Design review: a nanobody against a DUF559 domain-containing protein

The target is a DUF559 domain-containing protein from Agromyces bauzanensis, possibly shown here as a single domain: MLSLAEMFRCAGTVPAMVALESALNREVLPMQAIETLRTMVPAWAQRQLDLVSPDSDSGLETIARLLVHRLRVLVRTQVEMPGVRRVDLLVGDRLVIELDGRAFHSGEDFERDRVQDLELMLRGYLVVRLSYRMVTDDWDRTHRAVRELVARGLHRWGRAARPWPVFDEARG
The starting design, a nanobody numbered, like the target, sequentially along the chain shown: QVQLQESGGGLVQAGGSLRLSCVASGRTFSFNIMVWFRQAPGKERKFVAAIFETITLYAESVKGRFTISRDNAKNTVHLQMNSLKPEDTAVYYCHSFDVIYGRNYWGKGTQVTVSS

The predicted pose of the binder on its target:
């Protein structure tokens, strides 16, 4: 309880919500603990506790829900993209969001991930990478950016965003 | 509005080299994916290489022999083709793809012919 309350102050809302929802989903904390936690967090964080879901089975589910809050768009997590790889988030049917954790960043992993992003973009997907700092330190800016992409319809295929049809067949 | 002009094609002996260039008009050149495709007569158009920022991708048939590069100051993309084989004979097309708006731009192509 005390370390979760400190996360709202120090690590930011999104990391704190990820940790809290993980604890609720794993049944390490009961839902009733939210009432206790509400008394321990700053006033600005108390409303964030109204968004808590015990059904998020990963940090990706939590982030997905927070990113599209009030946007009424479909978001899927861990989506298999034919011929490429599994992606972290798919907003609508075209906007791919990849979350870079500090623990997963390496030279070879970074280069392979960038090549795979190019492969997705050649198929017409719009790929956005969010760093750990964008999620922890710049969340309001990050959320506003995603909202703008959705408002412009960039999460949907549209005629202008049609996949390049011969890329997969021409790959040789 | 991107206009693409290829150059550098021609006839070359097997084992030889050619350098293709594609000059793009437009301030958004550095934000587009630049791609080379090729098409042999009667065949479908095939992917050769792509570049976005500093990231490159190659077809397996050309990996190690071809190098794609870009010069943002001149709005030009190059394809250095080494160790050419007769099966590399094709019309080579420069392609620019604006991923954000899904816009496709094609050059008119340049003929590459590799004799045995």
């Amino acid at each position: 309880m005390l370390s979760l309350a400190e996360m709202f102050r120090c690590a930011g809302t999104v990391p704190a919500m990820v940790a809290l929802e993980s604890a609720l989903n794993r049944e390490v904390l009961p839902m009733q603990a939210i009432e206790t936690l509400r008394t321990m967090v700053p006033a600005w964080a108390q409303r964030q506790l109204d968004l808590v879901s015990p059904d998020s089975d990963s940090g990706l589910e939590t982030i997905a829900r927070l990113l599209v809050h009030r946007l009424r768009v479909l978001v899927r997590t861990q989506v298999e993209m034919p011929g490429v790889r599994r992606v972290d988030l798919l907003v609508g049917d075209r906007l791919v969001i990849e979350l870079d954790g500090r623990a997963f960043h390496s030279g070879e992993d970074f280069e392979r991930d960038r090549v795979q992003d190019l492969e997705l973009m050649l198929r017409g997907y719009l790929v956005v990478r969010l760093s750990y700092r964008m999620v922890t330190d710049d969340w309001d800016r990050t959320h506003r950016a995603v909202r703008e992409l959705v408002a412009r319809g960039l999460h949907r295929w549209g005629r202008a965003a049609r996949p390049w049809p011969v890329f997969d067949e021409a790959r040789g | 509005q991107v206009q693409l002009q290829e150059s550098g094609g021609g006839l070359v002996q097997a084992g030889g080299s050619l350098r293709l260039s594609c000059v793009a008009s437009g301030r958004t050149f550095s934000f587009n994916i630049m791609v080379w495709f090729r098409q042999a007569p009667g065949k479908e158009r095939k992917f050769v290489a792509a570049i976005f920022e500093t990231i490159t991708l190659y077809a397996e048939s050309v990996k190690g022999r071809f190098t794609i590069s870009r010069d943002n100051a001149k709005n030009t993309v190059h394809l250095q083709m080494n160790s050419l084989k007769p099966e590399d004979t094709a019309v080579y097309y420069c392609h620019s793809f604006d991923v954000i708006y899904g816009r496709n731009y094609w050059g008119k192509g340049t003929q590459v012919t590799v004799s045995s």
Every structure and every outcome below was computed, with binding effects predicted by scoring modelled interfaces; nothing was measured.

1. Round 1 made two swaps in CDR3, p.Ile100Trp and p.Gly102Val. In the starting design, the baseline here, Ile100 held a backbone hydrogen bond to the target's Arg94 and sat against its Leu154, while Gly102 only brushed Arg94, Ala160 and Ala161. Predicted affinity was about level, and the baseline stayed. Trp100 now covered the target's Leu126, Leu149 and Leu154 but lost the backbone bond to Arg94; Val102 still only grazed its neighbors. The wider aromatic surface and the lost bond may have offset each other.

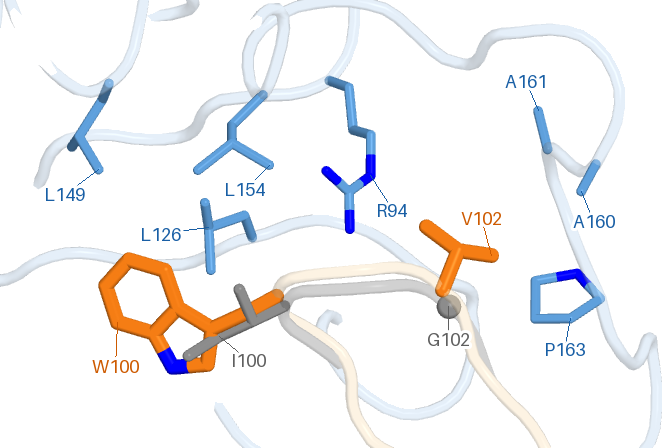
Close-up of p.Ile100Trp and p.Gly102Val, old side chains gray and new ones orange, with target residues including Arg94, Leu126, Leu149 and Leu154 in blue. These views use one predicted model apiece and draw its polar contacts as dashes; the text counts only contacts that most of the models share.

2. Round 2 combined p.Phe52Trp and p.Ile55Leu in CDR2 with p.Val99Gln in CDR3. Phe52 lay against the target's Met121, Ile55 against Arg114, Val115 and Leu118, and Val99 against Met121, with a backbone hydrogen bond to Arg94. Predicted affinity hardly moved, so the baseline was kept. Trp52 and Gln99 preserved their predecessors' contacts, whereas Leu55 kept only Arg114. The binder's Asn104 gained a side-chain hydrogen bond to the backbone of Ala160, which may have made up for the thinner contact at 55.

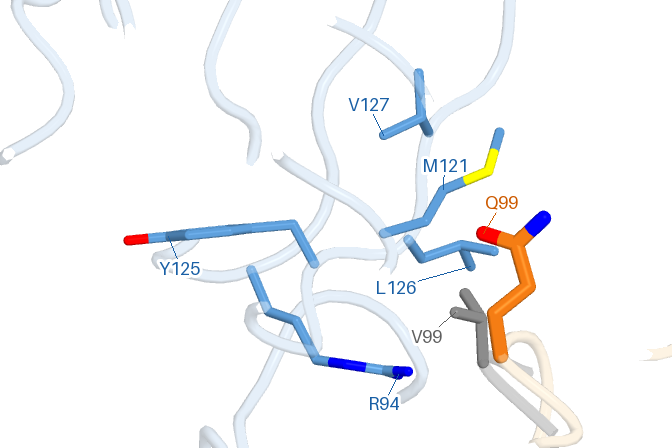
Close-up of p.Val99Gln, with target residues including Arg94, Met121 and Leu126.

3. Round 3 paired p.Ile33Leu in CDR1 with p.Arg103Glu in CDR3. Ile33 nestled among the target's Leu118, Met121 and Leu122; Arg103 made only slight contact with Ala160. Predicted affinity fell, and the baseline stood. The model could not place the variant reliably, so its new contacts are unknown. Leucine is as greasy as isoleucine and of the same size, and Arg103 had little contact to lose, so the contacts do not explain the drop.

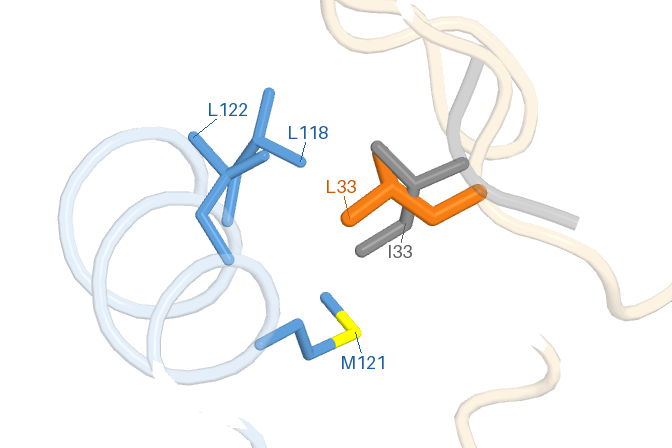
Close-up of p.Ile33Leu, with the target's Leu118, Met121 and Leu122.

4. Round 4 brought p.Leu57Phe in CDR2 together with p.Tyr101Glu and p.Asn104Tyr in CDR3. Leu57 lay against the target's Glu119 and Phe167, while Tyr101 touched Arg152 and Ala160 lightly and Asn104 did the same to Trp164. Predicted affinity dropped sharply, leaving the baseline in place. No dependable pose emerged. The larger Phe57 may have been too bulky for its site, but three swaps moved at once and none can be singled out.

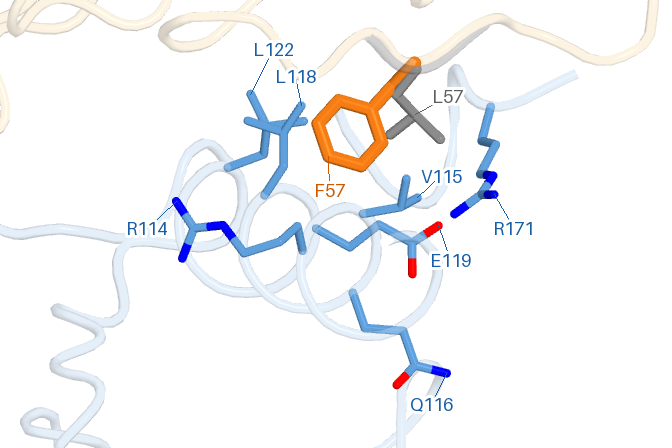
Close-up of p.Leu57Phe, laid onto the earlier design's pose, with target residues including Glu119, Leu122 and Arg171.

5. Round 5 tested p.Val99Ser and p.Gly102Phe, both in CDR3. Val99 supplied the backbone hydrogen bond to the target's Arg94 and rested on Met121; Gly102 skimmed Arg94, Ala160 and Ala161. There was a large fall in predicted affinity, and the baseline went forward unchanged. The variant's placement was too uncertain to read contacts from. Valine had been tolerated at 102 in round 1, so the much larger phenylalanine may have exceeded the available room, though Ser99 could also have contributed.

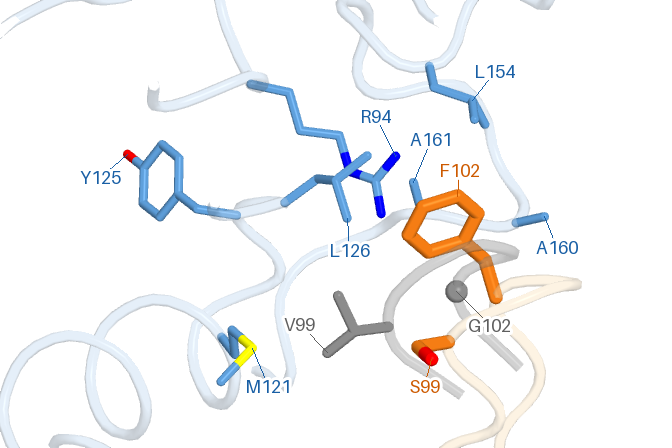
Close-up of p.Gly102Phe and p.Val99Ser, laid onto the earlier design's pose, with target residues including Arg94, Met121, Ala160 and Ala161.

6. Round 6 joined p.Phe52Met in CDR2 to p.Gly102Ile in CDR3. Phe52 covered the target's Met121, and Gly102 had its usual faint contact with Arg94, Ala160 and Ala161. Again predicted affinity fell a long way, and the baseline held. With no reliable pose, the new contacts cannot be described. Methionine is greasy but lacks an aromatic ring, which may matter against Met121; the change at 102 is an equally open explanation.

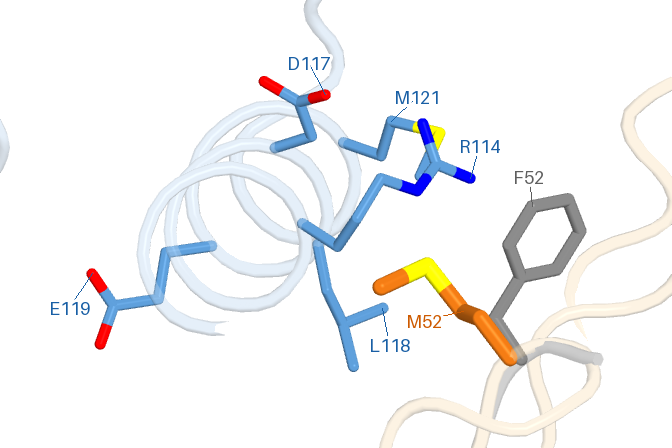
Close-up of p.Phe52Met, laid onto the earlier design's pose, with target residues including Arg114, Leu118 and Met121.

7. Round 7 made p.Ile33Val in CDR1, p.Leu57Trp in CDR2 and p.Tyr101Phe in CDR3. Ile33 contacted the target's Leu118, Met121 and Leu122, Leu57 met Glu119 and Phe167, and Tyr101 lightly touched Arg152 and Ala160. The baseline survived, as predicted affinity was far lower for the variant. Its interface could not be modelled with confidence. Tryptophan is much larger than leucine and may have crowded position 57, but the round does not separate the three swaps.

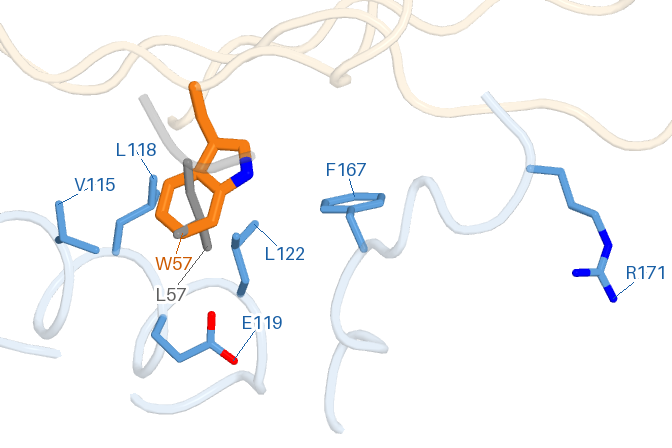
Close-up of p.Leu57Trp, with target residues including Leu118, Glu119 and Phe167.

8. Round 8 changed two CDR2 residues, p.Ala50Val and p.Ile55Val. Ala50 sat against the target's Leu122, and Ile55 against Arg114, Val115 and Leu118. Predicted affinity fell steeply, so the baseline was retained. Once more the model settled on no trustworthy arrangement. Val55 is smaller than isoleucine and offers less greasy surface, a possible cause, although the bulkier Val50 may share the blame.

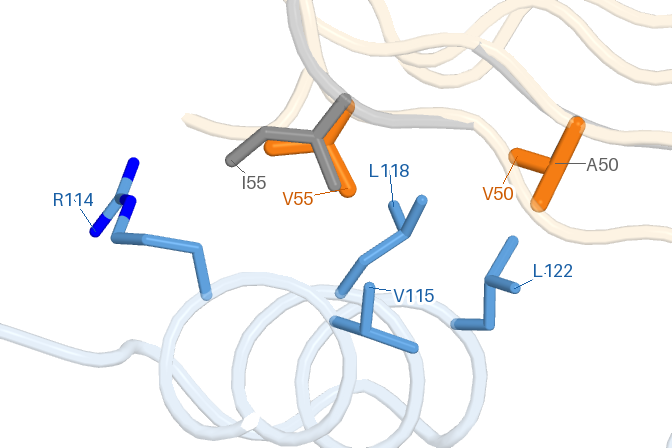
Close-up of p.Ile55Val and p.Ala50Val, laid onto the earlier design's pose, with the target's Arg114, Val115, Leu118 and Leu122.

9. Round 9 swapped p.Phe52Tyr in CDR2 and p.Phe97Gln in CDR3. Phe52 lay on the target's Met121 and Phe97 on Gly124. Predicted affinity rose, and this variant became the baseline. Tyr52 kept Met121, while the side chain of Gln97 formed a hydrogen bond to the backbone of Met121 and rested on Leu122. Val99 lost its backbone bond to Arg94. The new polar link from Gln97 is a plausible source of the gain, but Tyr52 arrived with it.

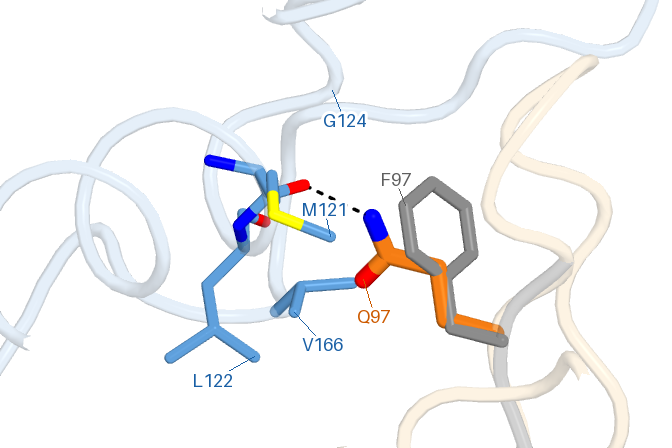
Close-up of p.Phe97Gln, with the target's Met121, Leu122, Gly124 and Val166.

10. Round 10 added p.Glu53Arg in CDR2 and p.Gly102Asn in CDR3. In this baseline Glu53 had no steady contact with the target, and Gly102 just grazed Arg94, Ala160 and Ala161. The variant took over as baseline on a further rise in predicted affinity. Arg53 made no steady contact either, but Asn102 now lay against the target's Gly124, and the binder's framework Phe47 gained Ala170. Asn102 may have helped by giving glycine's place a side chain; the contacts show no role for Arg53.

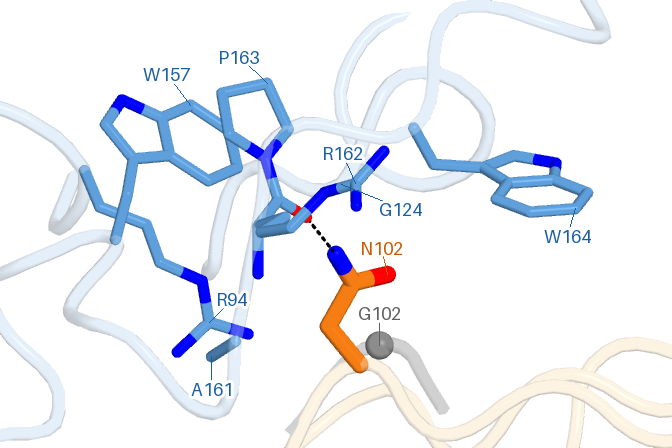
Close-up of p.Gly102Asn, with target residues including Arg94, Gly124, Ala161 and Trp164.

11. Round 11 combined p.Ala59Arg in CDR2 with p.Val99Pro and p.Ile100Phe in CDR3. Ala59 had no steady contact; Val99 and Ile100 each made a backbone hydrogen bond to the target's Arg94, with Val99 also on Met121 and Ile100 on Leu154. Predicted affinity increased again, making this the new baseline. Pro99 and Phe100 both kept the Arg94 bond, and Phe100 spread over Leu126, Leu149 and Leu154. Tyr101 gained a backbone-to-backbone hydrogen bond with Ala161. Phe100's larger aromatic surface may explain part of the rise, while Arg59 still touched nothing steadily.

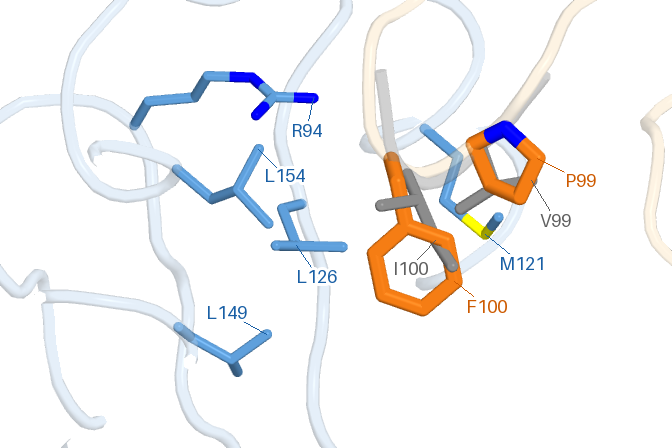
Close-up of p.Ile100Phe and p.Val99Pro, with the target's Arg94, Met121, Leu126, Leu149 and Leu154.

12. Round 12 tried p.Tyr52Arg in CDR2 and p.Tyr101Phe in CDR3. Tyr52 covered the target's Met121; Tyr101 rested on Leu154 and shared the backbone bond with Ala161. Predicted affinity fell heavily, and the baseline remained. The variant's pose was unreliable. A charged arginine probably suits greasy Met121 less well than an aromatic ring, but the loss of Tyr101's hydroxyl cannot be ruled out.

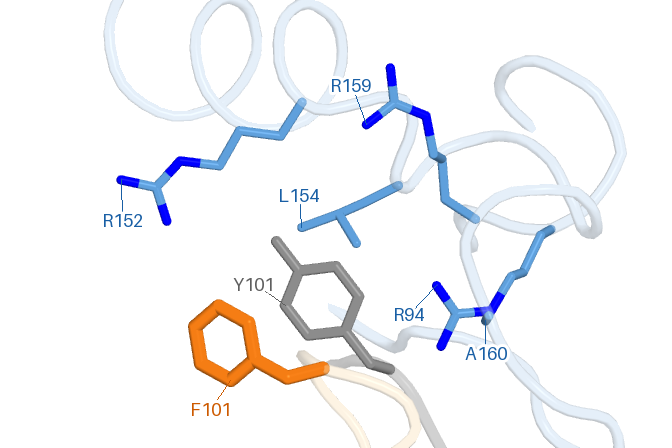
Close-up of p.Tyr101Phe, laid onto the earlier design's pose, with target residues including Arg152, Leu154 and Ala160.

13. Round 13 made p.Ala50Val in CDR2 with p.Phe100Tyr and p.Asn104His in CDR3. Ala50 touched the target's Leu122, Phe100 bonded to Arg94 through its backbone and covered Leu126, Leu149 and Leu154, and Asn104's side chain hydrogen-bonded to the backbone of Arg162. The baseline was kept after predicted affinity declined. Val50 added Leu118, Tyr100 lost Leu149, and His104 gave up the hydrogen bond for contact with Trp164. Tyrosine's polar hydroxyl may fit poorly among leucines, though all three swaps are suspects.

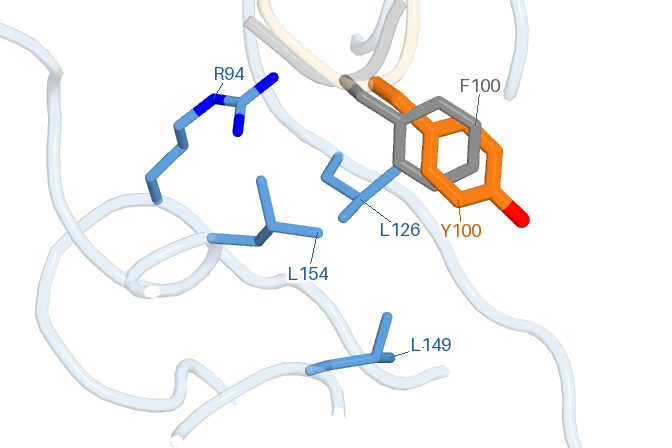
Close-up of p.Phe100Tyr, with the target's Arg94, Leu126, Leu149 and Leu154.

14. Round 14 set p.Tyr52His and p.Leu57Phe in CDR2 beside p.Asn102Tyr in CDR3. Tyr52 lay on the target's Met121 and Leu57 on Glu119 and Phe167, while Asn102's side chain hydrogen-bonded to the backbones of Gly124 and Ala161. Predicted affinity plunged, and the baseline did not change. No confident model was available to show what replaced those contacts. Tyr102 is much bulkier than asparagine and may not fit, but the other two swaps are also candidates.

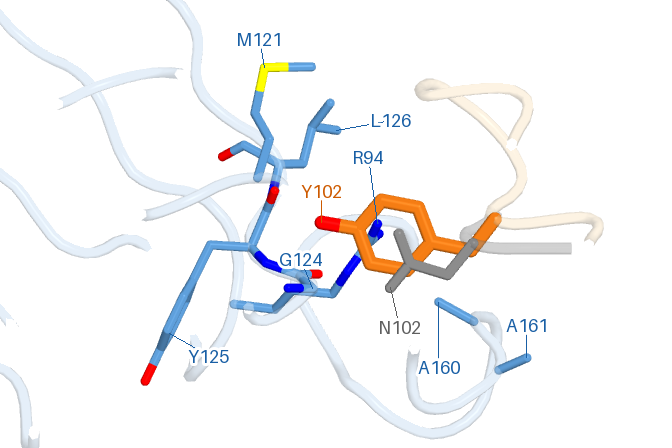
Close-up of p.Asn102Tyr, laid onto the earlier design's pose, with target residues including Gly124, Ala160 and Ala161.

15. Round 15 made p.Tyr52Phe in CDR2 and p.Asn102Gly in CDR3. Tyr52 rested on the target's Met121, and Asn102 held its side-chain hydrogen bonds to the backbones of Gly124 and Ala161. Predicted affinity fell, so the baseline stood. Phe52 kept Met121, but Gly102 returned to faint contact with Arg94, Ala160 and Ala161, and Asn104 lost its bond to Arg162. Glycine has no side chain to replace Asn102's bonds, which probably accounts for some of the loss.

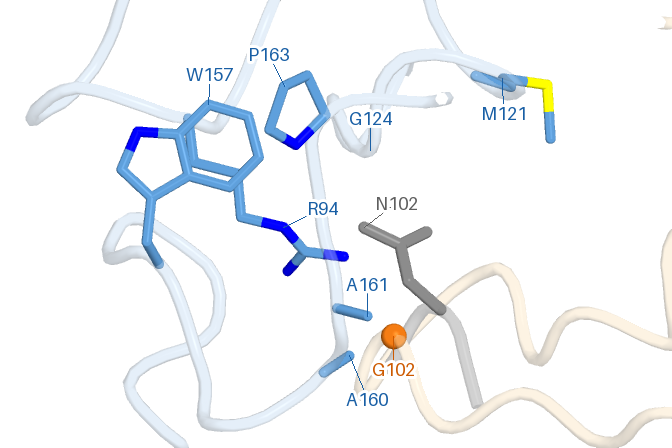
Close-up of p.Asn102Gly, with target residues including Gly124, Ala160 and Ala161.

The best design overall was therefore the one from round 11. Its predicted affinity was far above the starting design's, though its interface was modelled with only moderate confidence.
The final design: QVQLQESGGGLVQAGGSLRLSCVASGRTFSFNIMVWFRQAPGKERKFVAAIYRTITLYRESVKGRFTISRDNAKNTVHLQMNSLKPEDTAVYYCHSQDPFYNRNYWGKGTQVTVSS

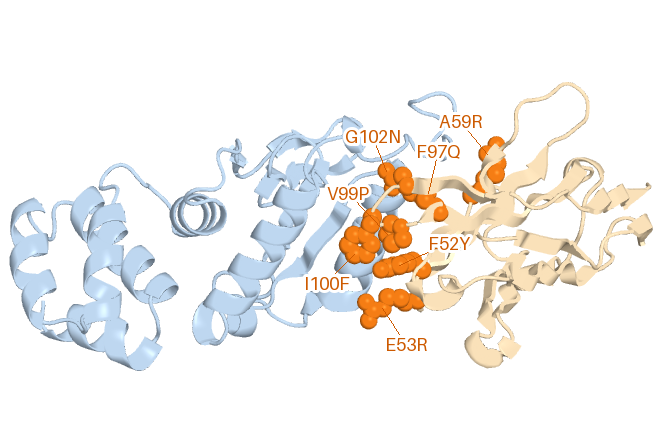
The whole final complex, target in pale blue and binder in pale orange, with side chains that differ from the start as orange spheres.

What this target wants from a binder, as far as the predictions show, is a greasy core edged with well-placed hydrogen bonds. Ile33, Ala50, Ile55 and Leu57 meet the helical patch around Leu118, Met121 and Leu122 and its edges. The predictions favor keeping all four: larger aromatics at 57 accompanied a large fall every time, and valine at 33, 50 or 55 always came with a loss. Leucine at 55 was tolerated. Position 52 favors an aromatic that covers Met121, with tyrosine in the best design; methionine, arginine and histidine all appeared in much weaker variants.

In CDR3, position 100 favors phenylalanine against Leu126, Leu149 and Leu154, alongside the backbone bond to Arg94. Gln97 and Asn102 suit spots where a side chain can reach the target's backbone, and Asn104 seems worth keeping for the same reason. Bulky residues at 102 and any change to Tyr101 are best avoided. Most of these lessons rest on swaps made together, so single swaps at 52, 101 and 102 would be the most informative next test. The arginines at 53 and 59 came with gains, but no contact explains them.